A minibinder against a DUF86 domain-containing protein

The target was a DUF86 domain-containing protein from Acetobacteraceae.

Target sequence: MIVCPADGPRGQLEEVRAAAEDVLAFTAEFDEADFVALPDRDRRTFRALKNALTEIGELVDGLPPDLLARHPGVDWRGWAGLRDVASRRHFGPELPRLQPTVVDELPLLIAAVAAELARAGDDRAAG

Starting binder sequence: LSGVPLSPRYRKRFDKWMEIVRKATIRNALAAGWSEEEMQAEVKFAADEFANIFLGVFKEKNDQQ

The predicted pose of the binder on its target:
């Protein structure tokens, strides 16, 4: 199976969006105590959240620099760093430290991804 | 959409995210030199996309069971 991306990062953007929606679904009603309790309270959701955060980090690390430059408000370095932080075996105690990322930064990531996906569609019309 | 029965915590997250998205969209549009009309259109687009995502995720959580 050989994957040859046509032009640009649409598939990666769609994957980032899906992972970000999963993170939202897992944490939308969390307060601070929920982030602390999750690893012990609901191990399946914790593992799913850990995987989604790791995937976001890996995917963001692969996005084109020109795309990143169009969205300077997004903390791209912070997101890419999740590849290492979220994949650690001892991530549970670190999860509360990521609360600002999930609550404050995730919307900026989602907005940037949505804008880039819409841009690809509109480019066809602008032709 | 103001009629959607969101829990208090979900509503708080929704309102916070909308504020973040609107501010960032306006800032980016101003930096790019967009017209007022173009900026307002993009703010509406971003807000509508977030509302759809948030409401879709909320509905999926409640369609469990």
């Amino acid at each position: 199976m050989i994957v040859c991306p046509a032009d640009g990062p649409r598939g990666q953007l769609e994957e980032v969006r899906a992972a970000a929606e999963d993170v939202l679904a897992f944490t939308a009603e969390f307060d601070e105590a929920d982030f602390v309790a999750l690893p012990d309270r609901d191990r399946r959701t914790f593992r799913a959240l850990k995987n989604a955060l790791t995937e976001i980090g890996e995917l963001v690390d692969g996005l084109p620099p020109d795309l990143l430059a169009r969205h300077p408000g997004v903390d791209w370095r912070g997101w890419a760093g999740l590849r290492d932080v979220a994949s650690r075996r001892h991530f549970g105690p670190e999860l509360p430290r990521l609360q600002p990322t999930v609550v404050d930064e995730l919307p900026l990531l989602i907005a940037a991804v949505a804008a880039e996906l819409a841009r690809a569609g509109d480019d066809r019309a602008a032709g | 959409l103001s009629g959607v029965p969101l829990s208090p915590r979900y509503r708080k997250r929704f309102d916070k995210w909308m504020e973040i998205v609107r501010k960032a969209t306006i800032r980016n549009a101003l930096a790019a030199g967009w017209s007022e009309e173009e900026m307002q259109a993009e703010v509406k687009f971003a807000a509508d996309e977030f509302a759809n995502i948030f409401l879709g995720v909320f509905k999926e959580k409640n369609d469990q069971q």

All structures and binding outcomes described here were predicted by computation, and none was measured in an experiment.

The first step was Glu42Arg, in the binder's second helix, where the glutamate had no steady contact with the target. Predicted binding was essentially unchanged, and the starting design remained the incumbent. The arginine only grazed target Ala115, which suggested that the position was too loosely engaged for a reversal of charge to matter.

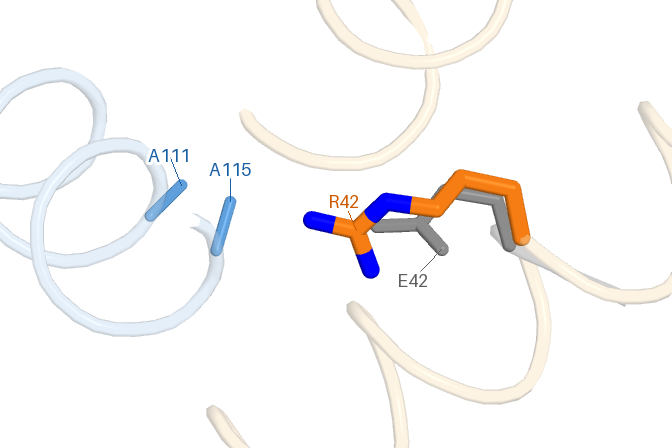
Glu42Arg beside target Ala111 and Ala115, with the old side chain in gray, the new one in orange and target residues in blue. The close-ups each come from a single predicted structure, whose polar contacts are dashed; the text counts only contacts that most of the models share.

The second step combined Phe45Gly and Phe54Tyr in the same helix. Phe45 had rested on target Ala118, and Phe54 on target Leu24. Computed binding went down sharply, and the pair was dropped. The variant could not be placed on the target with confidence. Glycine removes a packing surface and destabilizes helices, while tyrosine brings a hydroxyl to a nonpolar contact, so either mutation could have been responsible.

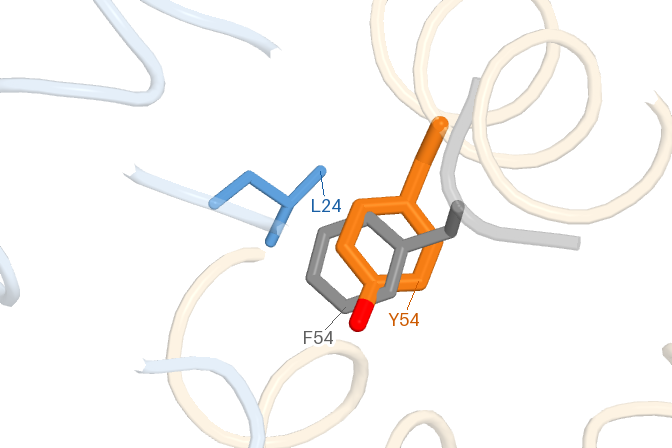
Phe54Tyr shown with target Leu24.

In the third step, Val21Phe changed a residue of the binder's first helix that lay against target Pro107 and Ala111. Predicted affinity decreased, and valine stayed. No reliable bound arrangement emerged, but a plausible reading was that the space between the two helices could hold a valine and not an aromatic ring.

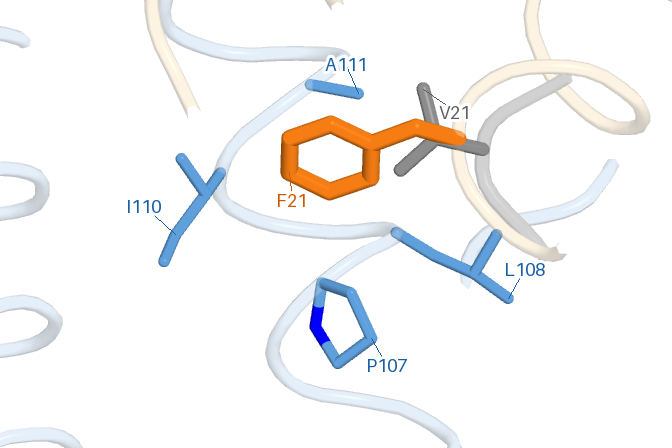
Val21Phe among target Pro107, Leu108, Ile110 and Ala111.

The fourth step was Trp17Gly, also in the first helix. The tryptophan had touched target Leu24, Leu106, Pro107 and Ile110 and formed a hydrogen bond to the backbone of target Val103. Predicted binding was improved, and the variant became the incumbent. Glycine barely reached target Pro107, but contacts shifted elsewhere. Binder Arg13 gave up its hydrogen bond to the backbone of target Phe30 and gained bonds to the target's Thr27 side chain and Val102 backbone, while binder Glu49 settled against target Ala114. Despite its many contacts, the bulky indole may have kept the rest of the binder from seating well.

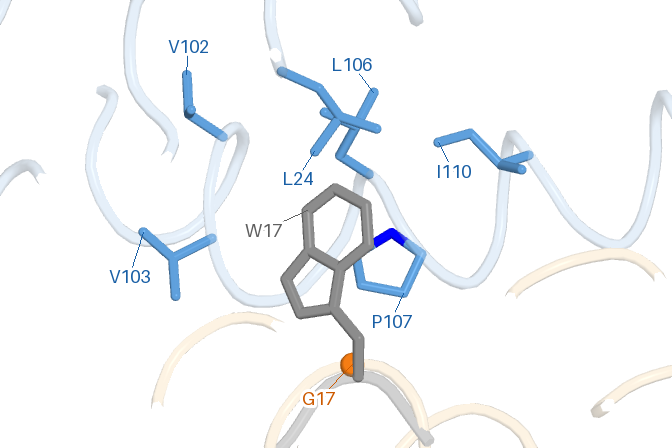
Trp17Gly with target Leu24, Val102, Val103, Leu106, Pro107 and Ile110.

The fifth step paired Ser7Asn, in the loop before the first helix, with Ile20Gln, within that helix. Ser7 had been hydrogen-bonded to target Glu29, and Ile20 had covered target Asp104, Pro107 and Leu108. The variant was inferior by the score and was set aside. Asn7 kept the hydrogen bond, but Gln20 only brushed Asp104 and Leu108. Binder Ala24 came to touch target Leu108, and binder Arg9 stopped packing against target Asp31. Lost hydrophobic contact at position 20 seemed the likelier cause, although the mutations were not separated.

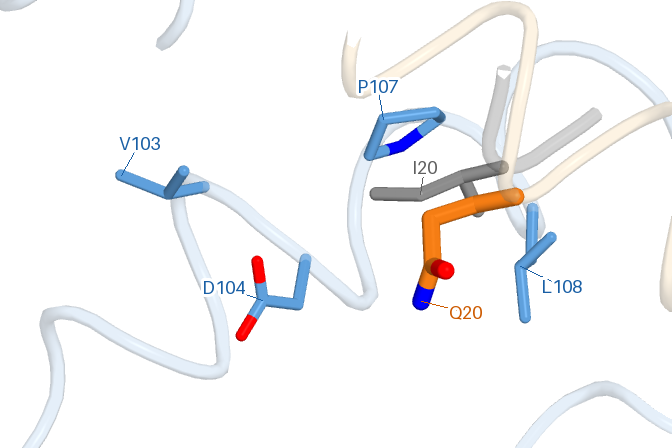
Ile20Gln opposite target Val103, Asp104, Pro107 and Leu108.

Arg9Asp and Glu42Trp made up the sixth step. Arg9, in the first helix, had formed salt bridges with target Asp31 and Asp34, lain against target Glu29 and donated a hydrogen bond to its backbone. Glu42 still had no steady partner. Predicted affinity decreased greatly, and neither mutation was kept. Asp9 scarcely met Glu29, and Trp42 scarcely met target Ala115. A carboxylate facing this acidic patch was probably repelled, though the tryptophan may have shared the blame.

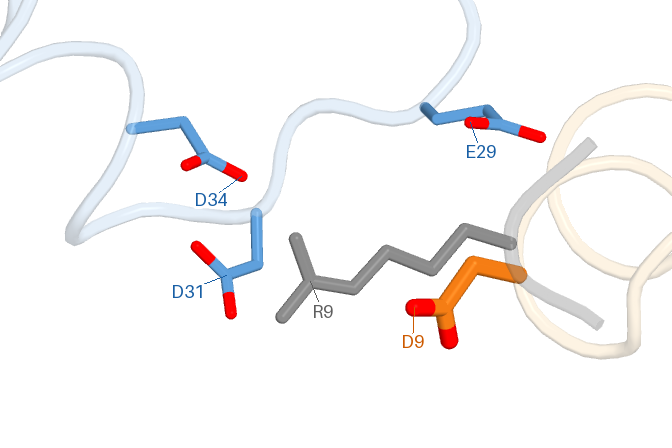
Arg9Asp facing target Glu29, Asp31 and Asp34.

The seventh step, Asn28Val, altered a residue late in the first helix that had made no lasting contact with the target. Computed binding went up, and Val28 joined Gly17 in the incumbent. The valine lay against Pro72 in a target loop. A compact nonpolar side chain suits the face of a proline ring, and the contact probably extended the edge of the interface.

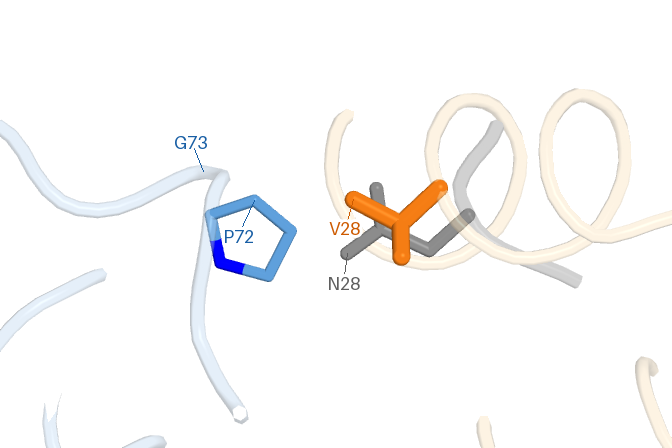
Asn28Val near target Pro72 and Gly73.

The eighth step was Arg13Val. From the first helix, this arginine had formed hydrogen bonds to the target's Thr27 side chain and the backbone of Thr27 and Val102, while leaning on target Val103. Predicted binding was severely reduced, and arginine was retained. The variant had no dependable position on the target. Valine is short and has no side-chain donors, so loss of those hydrogen bonds was the likely explanation.

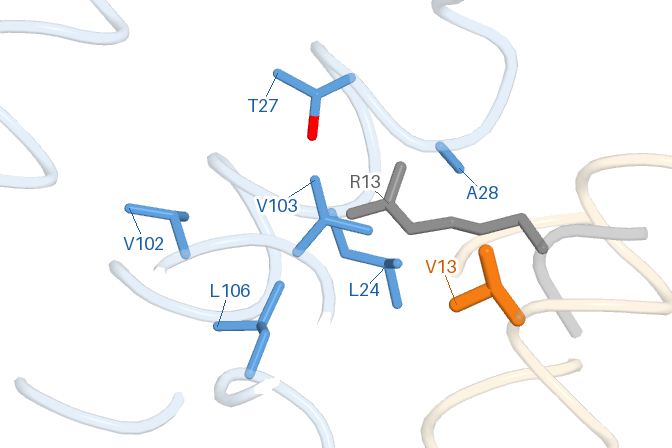
Arg13Val with target Leu24, Thr27, Ala28, Val102, Val103 and Leu106.

In the ninth step, Phe54Leu replaced the second-helix ring that sat on target Leu24. The variant was far inferior by the score, and the incumbent stood. The new leucine still touched Leu24, so the contacts alone did not explain the loss. The broad, flat ring may have filled this site in a way that a smaller, branched side chain could not.

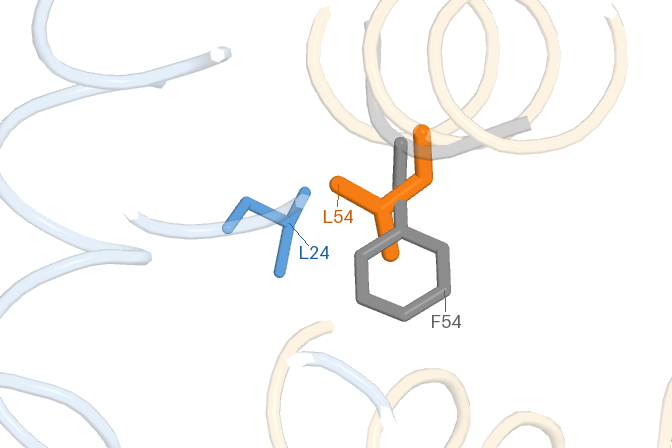
Phe54Leu beside target Leu24.

The tenth step was Lys61Arg, near the end of the second helix, where the lysine had only skimmed target Ala25 and Glu29. Computed binding stayed about level, and the mutation was not adopted. Arginine made fuller contact with Ala25, but this peripheral site apparently accepted either long, positive side chain.

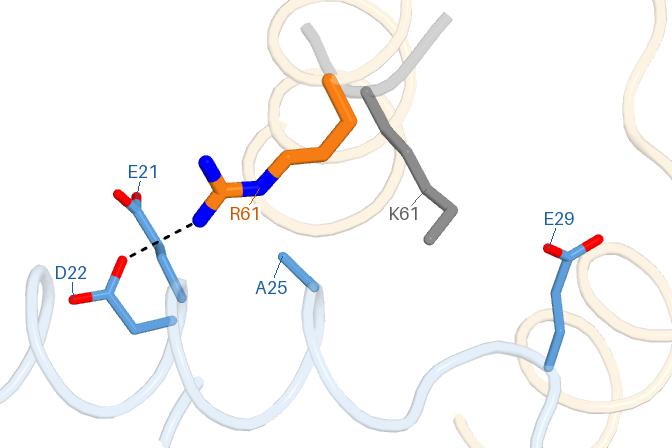
Lys61Arg near target Glu21, Asp22, Ala25 and Glu29.

The eleventh step combined Arg9Asn with Arg13Leu. The first arginine had engaged target Glu29, Asp31 and Asp34, and the second had engaged target Thr27, Val102 and Val103. Predicted affinity decreased steeply, and both arginines stayed. No trustworthy complex was obtained. The pair removed two positive charges and their far-reaching hydrogen-bond donors, which probably left this end of the binder unanchored, though each mutation's share was unknown.

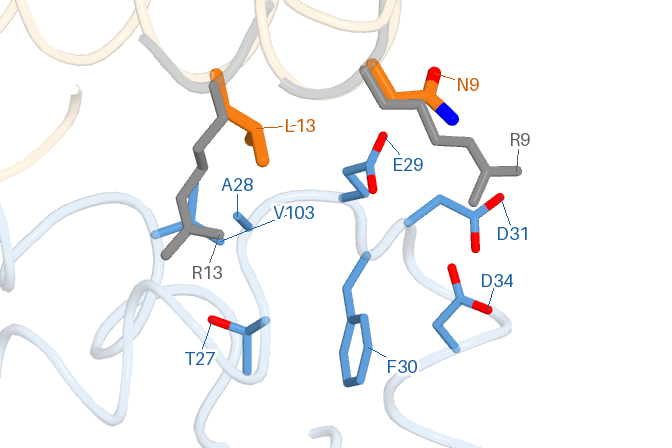
Arg13Leu and Arg9Asn laid onto the earlier design's pose, with target Thr27 through Asp31, Asp34 and Val103.

The twelfth step, Glu49Tyr, changed a second-helix residue that rested against target Ala114. Computed binding went down a long way, and the mutation was discarded. Tyrosine touched the same alanine, and the contacts offered no clear cause. One possibility was that its rigid ring was too bulky for the gap between binder and target.

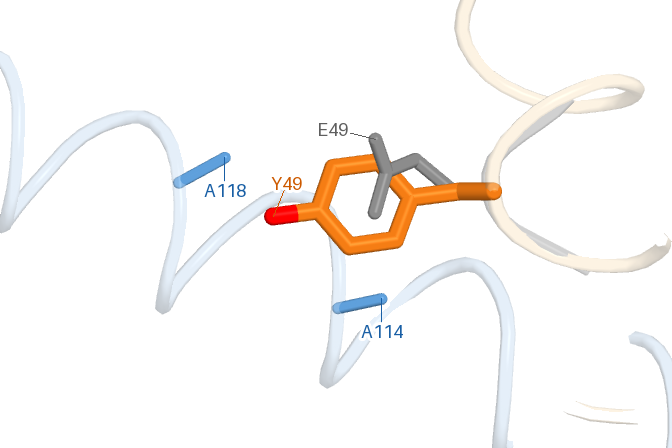
Glu49Tyr opposite target Ala114 and Ala118.

The thirteenth step placed Lys16Arg in the first helix and Val57Lys in the second. Lys16 had touched target Val103 and formed a salt bridge with target Asp104, while Val57 had nestled against target Glu21, Leu24 and Ala25. Predicted binding was greatly reduced, leaving the incumbent in place. Arg16 preserved both interactions, but Lys57 kept only Glu21, and binder Val28 lost touch with target Pro72. Suspicion fell mainly on the charge introduced at a largely nonpolar contact at position 57, although that mutation was not tested alone.

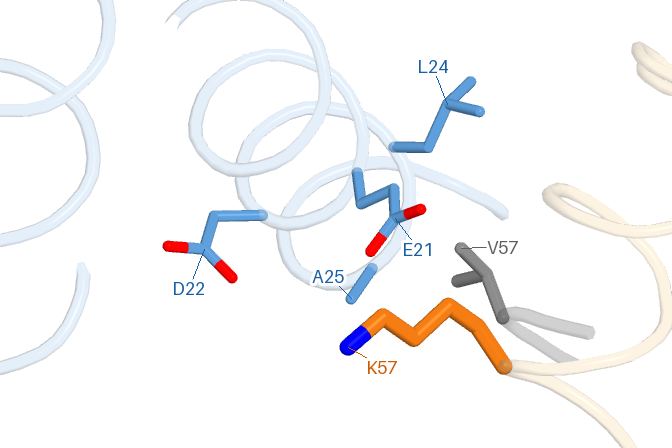
Val57Lys with target Glu21, Asp22, Leu24 and Ala25.

The fourteenth step brought together Ala24Ser and Ile53Val. Binder Ala24, in the first helix, had touched target Leu108, and Ile53, in the second, had touched target Arg17, Glu21 and Ile110. The variant was superior by the score, and both mutations entered the incumbent. Serine stayed against Leu108, while valine kept Glu21 and Ile110 but no longer reached Arg17. The contacts did not account for the gain. The smaller valine may have eased the fit, but neither mutation could be credited separately.

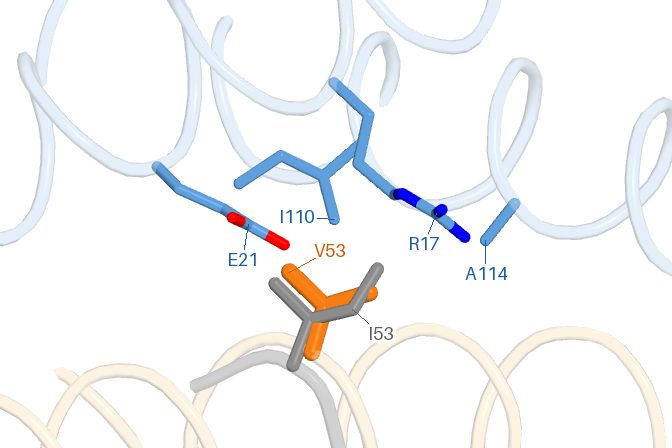
Ile53Val among target Arg17, Glu21, Ile110 and Ala114.

The fifteenth step was Arg9Lys with Phe45Leu. Arg9 still held target Glu29, Asp31 and Asp34, and Phe45 now lay on target Ala115. Predicted affinity hardly moved, and the pair was not carried forward. Lys9 touched Glu29 without the former hydrogen bond or salt bridges, and Leu45 had no steady contact. Binder Lys61 exchanged a hydrogen bond to the backbone of target Ala25 for a salt bridge with target Glu29. That bridge may have compensated, or positive charge near the acidic patch may have mattered more than the exact bonds.

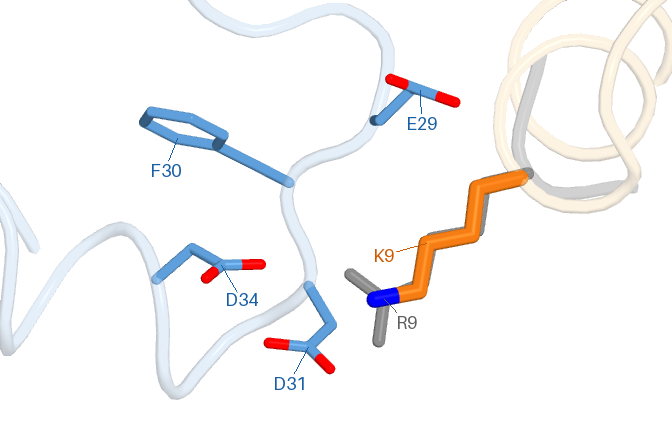
Arg9Lys facing target Glu29, Phe30, Asp31 and Asp34.

In the sixteenth step, Ala46Met lengthened a second-helix residue that had been in marginal contact with target Ala111. Predicted affinity increased, and the variant became the incumbent. Methionine lay across both Ala111 and Ala115 of the target. These alanines, a helical turn apart, offer a shallow nonpolar surface, and the flexible side chain probably filled space left empty above them.

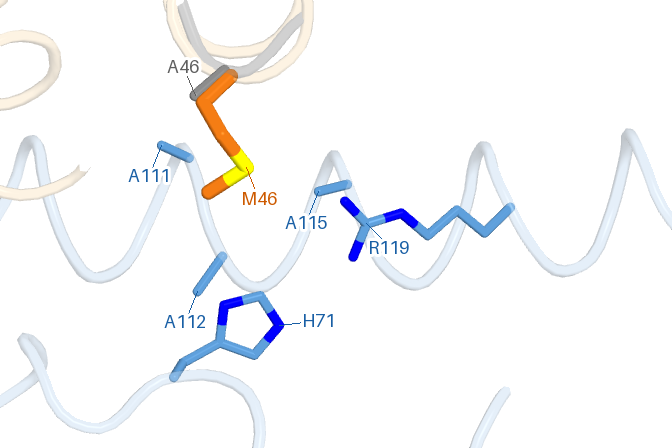
Ala46Met with target His71, Ala111, Ala112, Ala115 and Arg119.

The seventeenth step was Glu49Ala, at the glutamate that still rested on target Ala114. Predicted binding was about the same, so glutamate remained. Alanine kept the contact. Taken with the tyrosine variant, this suggested that the position had little need of a negative charge but was sensitive to bulk.

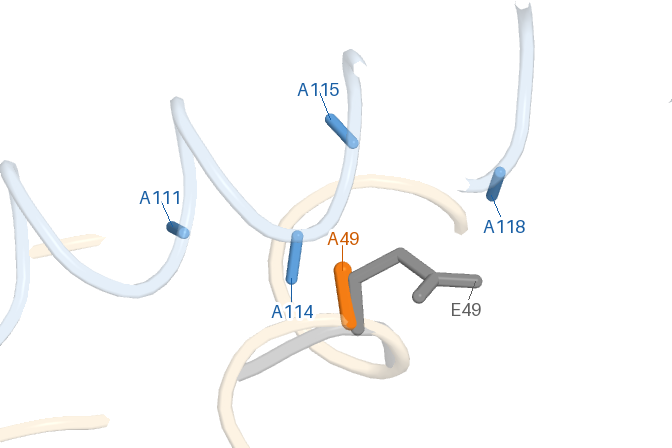
Glu49Ala opposite target Ala111, Ala114, Ala115 and Ala118.

The eighteenth step combined Tyr10Ala in the first helix with Phe58Met in the second. Tyr10 had lain against target Ala28 and Glu29, whereas Phe58 had no stable contact with the target. Computed binding went up, and both mutations were kept. Ala10 only grazed those two residues, Met58 took up contact with Ala28, and binder Ile20 drew away from target Pro107. Removing the tyrosine may have made room for methionine to reach the target loop, but the two effects were not isolated.

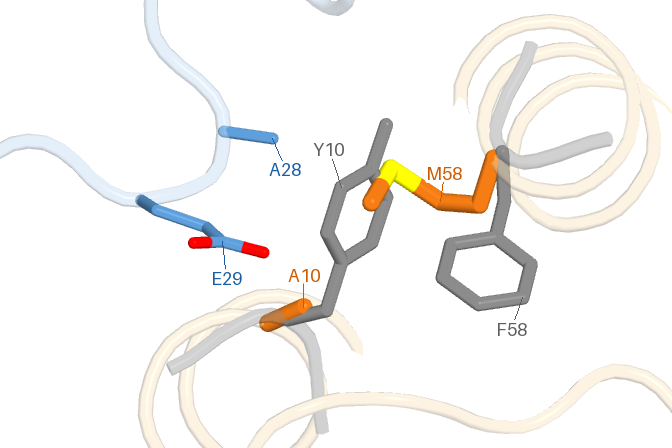
Tyr10Ala and Phe58Met beside target Ala28 and Glu29.

This last incumbent was the best design of the series, carrying Tyr10Ala, Trp17Gly, Ala24Ser, Asn28Val, Ala46Met, Ile53Val and Phe58Met. It was far superior to the starting design by the score, and its interface was predicted with confidence.

Final binder sequence: LSGVPLSPRARKRFDKGMEIVRKSTIRVALAAGWSEEEMQAEVKFMADEFANVFLGVMKEKNDQQ

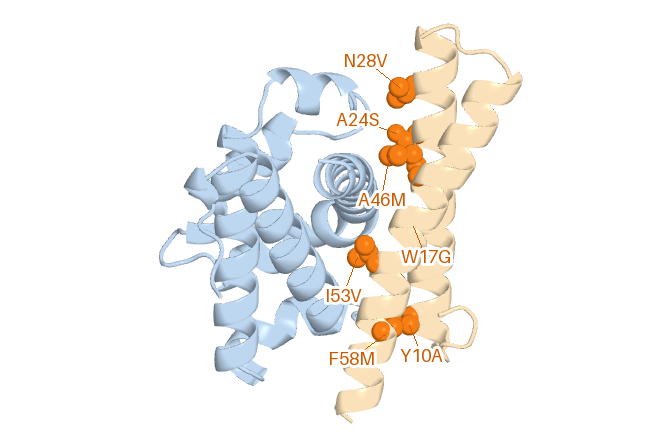
The whole final complex, with the target in pale blue, the binder in pale orange and side chains that differ from the start as orange spheres.

Overall, the predictions favored a binder with a positively charged anchor next to a closely fitted nonpolar face. The clearest polar requirement was binder Arg13, hydrogen-bonded to target Thr27 and Val102. Position 9 appeared to need a positive side chain near target Glu29, Asp31 and Asp34, with lysine tolerated in one paired variant. Binder Ser7 and Lys16 added bonds to target Glu29 and Asp104, respectively.

On the nonpolar face, the predictions favored binder Phe54 on target Leu24 and compact aliphatic residues elsewhere: Ile20 on target Leu108, Val21 on target Pro107 and Ala111, Val28 on target Pro72, Val53 on target Ile110, and Val57 on target Leu24 and Ala25. Methionine suited the target's alanines, with binder Met46 over Ala111 and Ala115 and, in the company of binder Ala10, Met58 over Ala28. The predictions disfavored large aromatic residues at binder positions 17, 21 and 49, and the loss of Arg13 or Phe54. Less certainly, because the evidence came from paired mutations, they also disfavored an acid at position 9 and polar or charged side chains at positions 20 and 57.